# Nanobody design against a SufE family protein

Target, a SufE family protein from a Chromatiales bacterium: METLERIIETFEFFEDWEDRYRYLEELGERLSAFPEGLKTPEHLVHGCVSQVWVVAEPQPGSQPTVLRFRGDSDTPIIKGILAILLAMYDGRTPDEALALEPDELFQRLGIYEHLSPNRHVGVYAMVEKFRNLARACRRAA

Starting nanobody (VHH): DVQLQESGGGLVQAGGSLRLSCAASGSILSMIEVGWWRQAPGKEREFVARILLRKYIKLADSVKGRFTISIDSAENTLALQMNRLKPEDTAVYYCFAYDGSKYWGQGTQVTVSS

Residues are numbered sequentially along each chain, not by an antibody scheme. The site is mostly helical. Target Thr10, Phe13 and the loop residue Phe14 form a largely nonpolar patch, accompanied by the charged Arg6, Asp19, Arg22 and Glu26. The starting nanobody meets the patch mainly through CDR1 and CDR3, while CDR2 covers target Phe14, Asp19, Arg22 and Glu26.

All structures and outcomes here come from computational prediction, with nothing measured in a laboratory.

## 1. Y56G

Substituting glycine for Tyr56 in CDR2 is predicted to be strongly deleterious. The tyrosine lies against target Arg22, and without it the nanobody cannot be placed reliably on the target. Glycine removes the ring and loosens the backbone, and either could account for the loss.

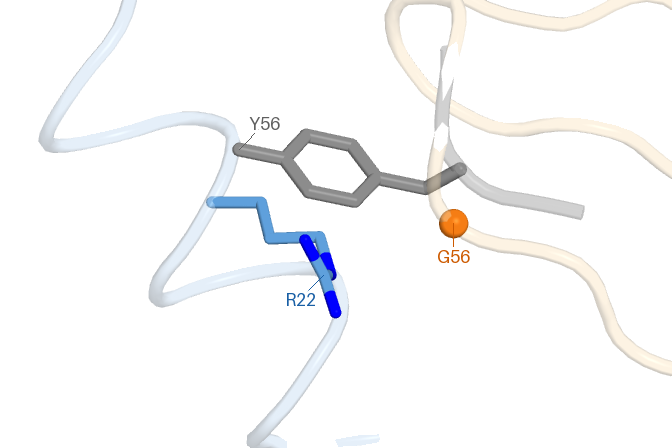
Y56G beside target Arg22, with the old side chain in gray, the new residue in orange and the target in blue. The close-ups each come from a single predicted structure, whose polar contacts are dashed; the description keeps to bonds found in a majority of the models.

## 2. L52R

L52R, also in CDR2, ranks better than the start and becomes the working design. Leucine touches target Phe14, Asp19 and Arg22; arginine keeps Phe14 and forms a salt bridge with Asp19, probably a better match for that carboxylate.

Nearby, binder Leu53 trades target Glu26 for Phe14 and Tyr23. Binder Arg50 is no longer close to the like charge of target Arg22, and binder Lys58 loses its salt bridge to target Asp16. These shifts may also shape the result.

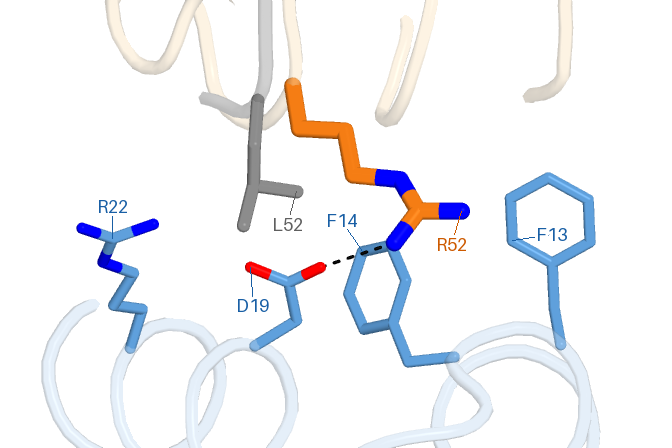
L52R with target Phe13, Phe14, Asp19 and Arg22.

## 3. E33M

With E33M in CDR1, the candidate is a far poorer predicted binder than the working design. Glu33 rests against target Phe13, so methionine might seem a natural partner for the ring, yet no dependable binding arrangement emerges. There are no new contacts from which to read a cause.

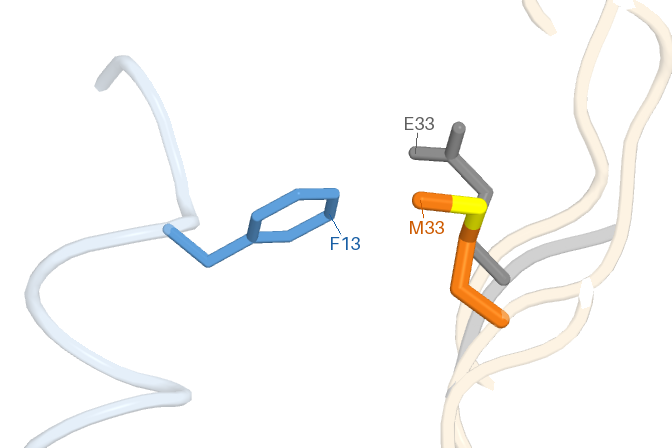
E33M next to target Phe13.

## 4. E33L

Leucine at the same position, E33L, is computed to be highly unfavorable. The glutamate's contact with target Phe13 again gives way to an uncertain complex. Since flexible and branched hydrophobic side chains fare alike, the position seems to need polarity despite its aromatic neighbor.

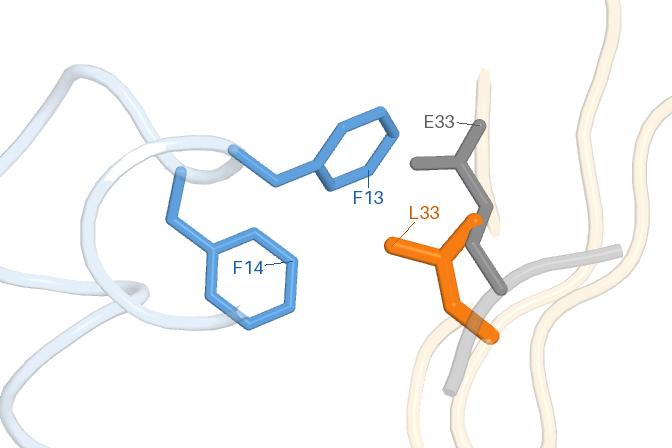
E33L with target Phe13 and Phe14.

## 5. Y56E

The CDR2 substitution Y56E ranks far worse than the working design. Glutamate stays against target Arg22, as tyrosine does, and even adds a salt bridge to it. A broad aromatic face may suit this arginine better than a carboxylate, which is costly to draw out of water.

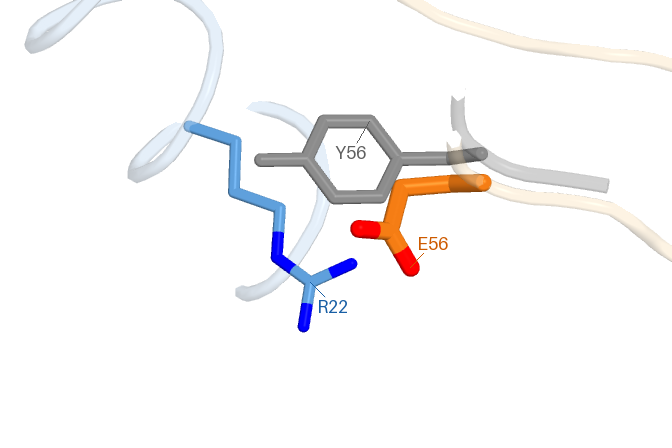
Y56E beside target Arg22.

## 6. I32F

Enlarging the CDR1 side chain with I32F is predicted to be strongly deleterious. Isoleucine sits against target Thr10 and Phe14. Phenylalanine keeps Thr10 and reaches target Glu2 and Tyr23 but leaves Phe14, while binder Leu53 regains target Glu26. The ring may be too bulky to fit here without disturbing its surroundings.

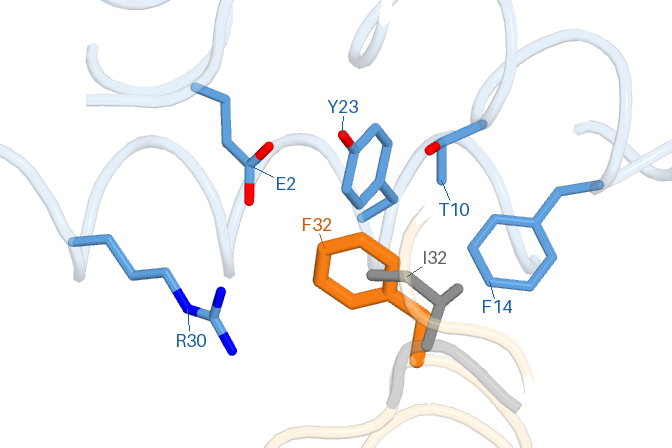
I32F among target Glu2, Thr10, Phe14, Tyr23 and Arg30.

## 7. R52H

R52H in CDR2 makes a much poorer predicted binder, so Arg52 stays. Histidine still touches target Phe14, but offers target Asp19 a hydrogen bond in place of the salt bridge. Binder Leu53 also loses contact with Phe14. Shorter and mostly uncharged, histidine probably cannot supply the reach and charge of arginine.

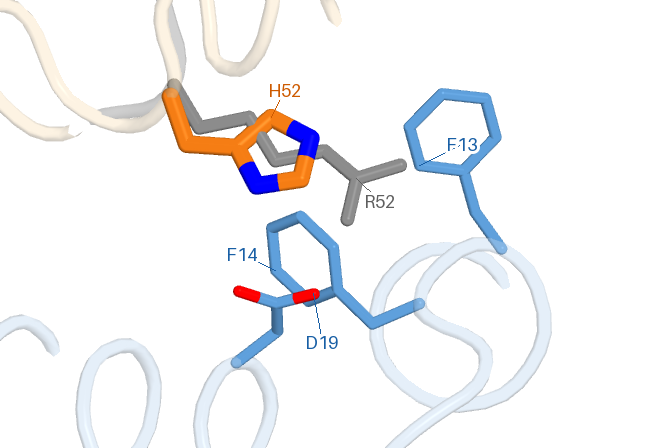
R52H with target Phe13, Phe14 and Asp19.

## 8. I32L

The CDR1 substitution I32L is predicted to be neutral, and the working design keeps isoleucine. Leucine holds on to target Thr10 and exchanges Phe14 for Tyr23. Phenylalanine makes that same exchange, so losing target Phe14 cannot by itself explain the I32F result. Side chain size or shape is the likelier difference.

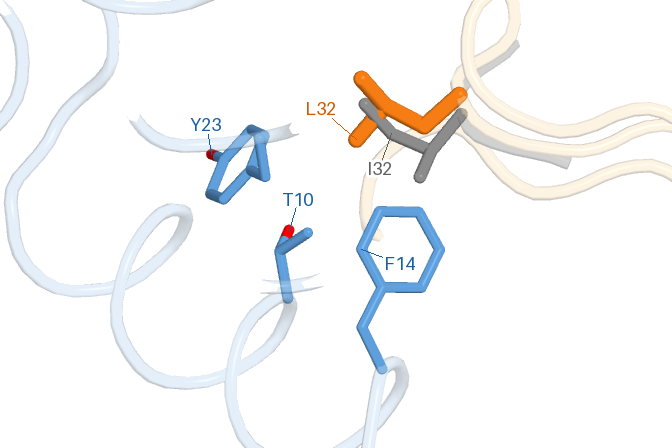
I32L with target Thr10, Phe14 and Tyr23.

## 9. L53K

Placing lysine in CDR2 with L53K is computed to be highly unfavorable. Leu53 nestles among target Phe14, Arg22 and Tyr23, whereas the lysine candidate has no trustworthy modelled position on the target. A positive charge plausibly sits badly in a partly nonpolar spot that already borders an arginine.

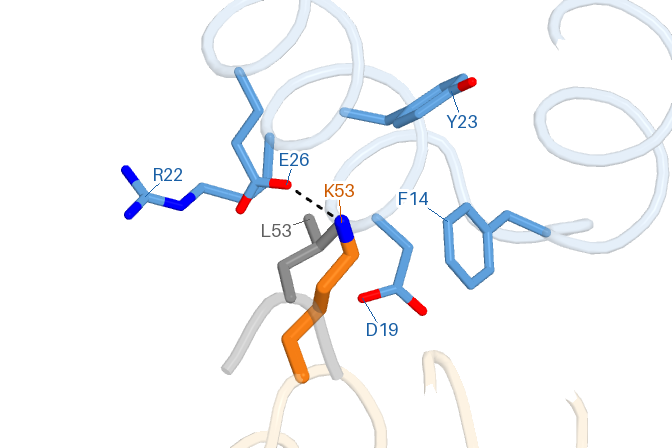
L53K among target Phe14, Asp19, Arg22, Tyr23 and Glu26.

## 10. E33S

E33S in CDR1 ranks worse than the working design. Serine preserves the contact with target Phe13, and binder Arg52 gains a salt bridge to target Glu15, so the contacts do not explain the decline. The penalty is smaller than with methionine or leucine, consistent with a preference for a polar residue, and for glutamate in particular.

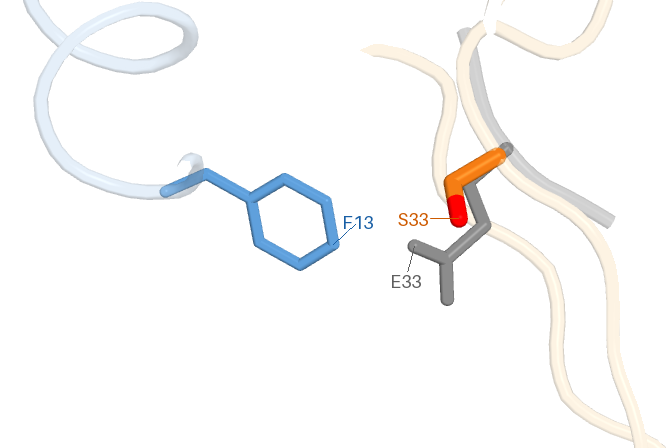
E33S next to target Phe13.

## 11. G100Q

G100Q in CDR3 is predicted to be beneficial and joins L52R in the working design. Glycine only grazes target Arg6 and Glu9, while glutamine lies along Arg6 and hydrogen bonds to Glu9. Binder Ile32 also gains contact with Arg6, although the backbone hydrogen bond between binder Asp99 and that arginine is lost. The gain likely comes from filling unused space with a polar side chain suited to this charged stretch of helix.

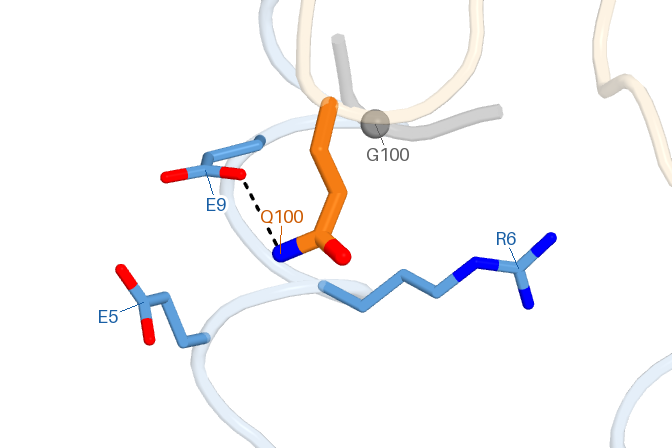
G100Q with target Glu5, Arg6 and Glu9.

## 12. R52N

Against the updated working design, R52N in CDR2 is computed to be unfavorable. Like histidine, asparagine retains target Phe14 and reduces the salt bridge with target Asp19 to a hydrogen bond, which again suggests that charge matters here. Farther away, binder Gln100 loses its hydrogen bond to target Glu9, binder Ile32 leaves target Arg6, and binder Lys102 picks up target Phe13.

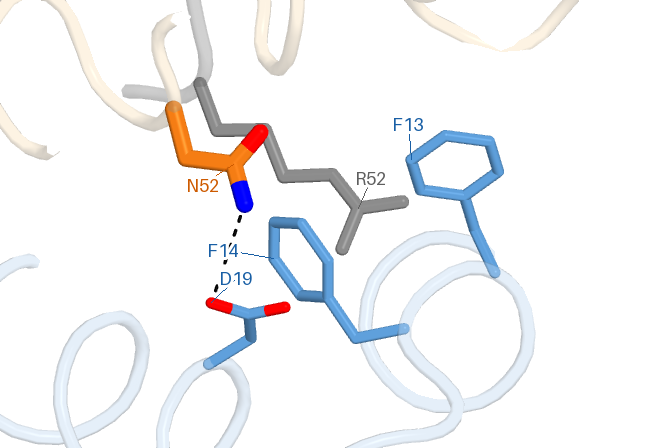
R52N with target Phe13, Phe14 and Asp19.

## 13. L53F

The candidate carrying L53F in CDR2 ranks far worse. Phenylalanine keeps leucine's target partners, Phe14, Arg22 and Tyr23, and adds Glu26, but contacts shift in the other loops. Binder Ile32 leaves target Arg6 and Thr10 for Tyr23. Binder Tyr98 gives up its hydrogen bond to the target Glu9 backbone, instead touching and hydrogen bonding to Thr10. The larger ring may push the whole interface into a poorer fit.

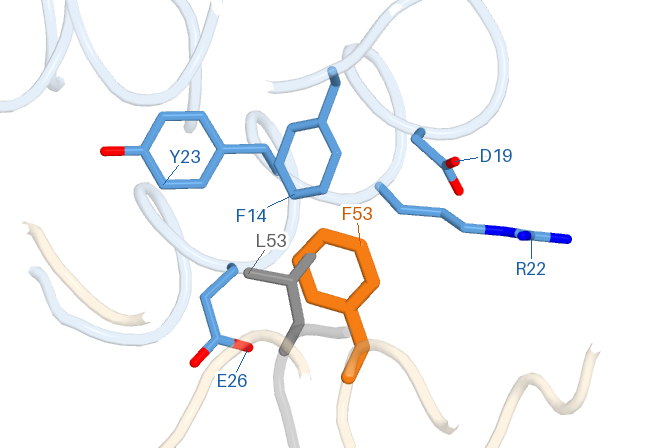
L53F among target Phe14, Asp19, Arg22, Tyr23 and Glu26.

## 14. Y56D

Y56D in CDR2 yields a far poorer predicted binder. Aspartate maintains the contact with target Arg22 and forms a salt bridge there, while binder Arg50 loses its own to target Asp19. Glycine, glutamate and aspartate all fare badly at this position, which points to the missing tyrosine ring as the shared cause.

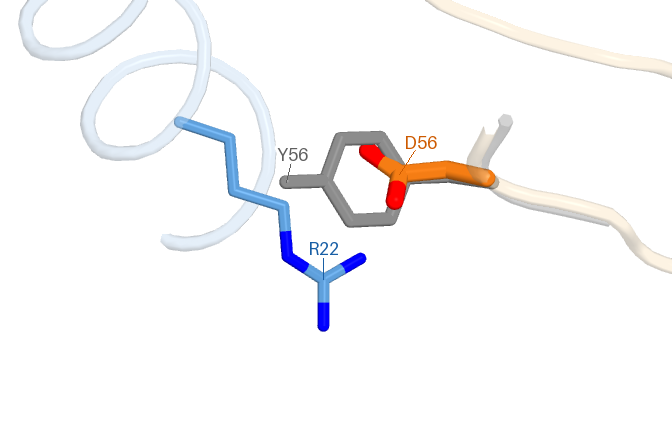
Y56D beside target Arg22.

## 15. Y98K

In CDR3, Y98K is predicted to be deleterious and is not carried forward. Tyrosine leans on target Phe13 and hydrogen bonds to the backbone of target Glu9; lysine keeps Phe13 and pairs with the Glu9 carboxylate.

Binder Ile32 and Lys102 gain contact with target Phe13, but target Arg6 loses both its contact with Ile32 and its salt bridge with binder Asp99. Binder Gln100 also loses its hydrogen bond to Glu9, suggesting that lysine competes for a partner already in use.

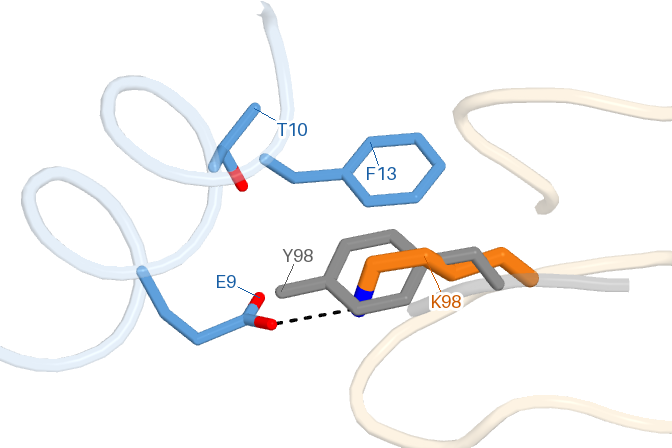
Y98K with target Glu9, Thr10 and Phe13.

## The resulting design

The best design overall carries L52R and G100Q and ranks far better than the start, with a confidently predicted interface.

Final nanobody: DVQLQESGGGLVQAGGSLRLSCAASGSILSMIEVGWWRQAPGKEREFVARIRLRKYIKLADSVKGRFTISIDSAENTLALQMNRLKPEDTAVYYCFAYDQSKYWGQGTQVTVSS

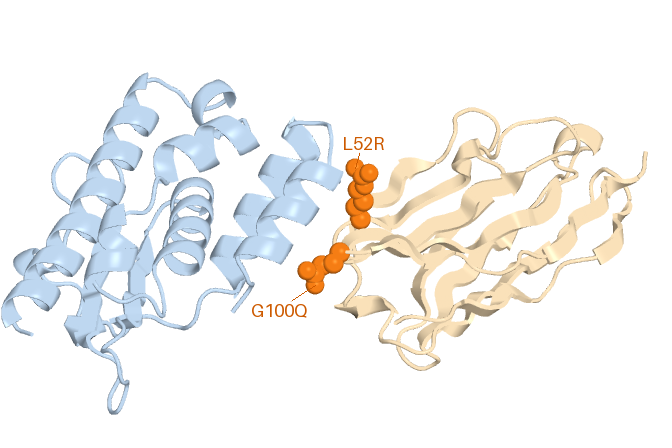
The final complex, with the target in pale blue, the nanobody in pale orange and the L52R and G100Q side chains as orange spheres.

## What this target wants from a binder

In CDR2, the predictions favor a long, positive side chain at position 52, where arginine touches target Phe14 and joins binder Arg50 in pairing with target Asp19. They favor leucine at 53, against target Phe14, Arg22 and Tyr23, and tyrosine at 56, against Arg22.

In CDR1, a medium aliphatic residue suits position 32 beside target Thr10, and glutamate is the best residue tried at 33, for reasons the contacts leave open. In CDR3, the preference is for tyrosine at 98, spanning target Phe13 and the Glu9 backbone, and glutamine at 100, reaching target Arg6 and Glu9. Binder Arg54, Phe96 and Asp99 meet target Glu26, Phe13 and Arg6 respectively, but like Arg50 their importance is untested. Arg54 also lies near the like charge of target Arg30.

The predictions disfavor phenylalanine at binder positions 32 and 53, lysine at 53 and 98, hydrophobic residues or serine at 33, shorter neutral residues at 52, and glycine or acids at 56. They reward a new salt bridge or hydrogen bond when the tyrosines stay in place, but not a salt bridge gained at the cost of either ring.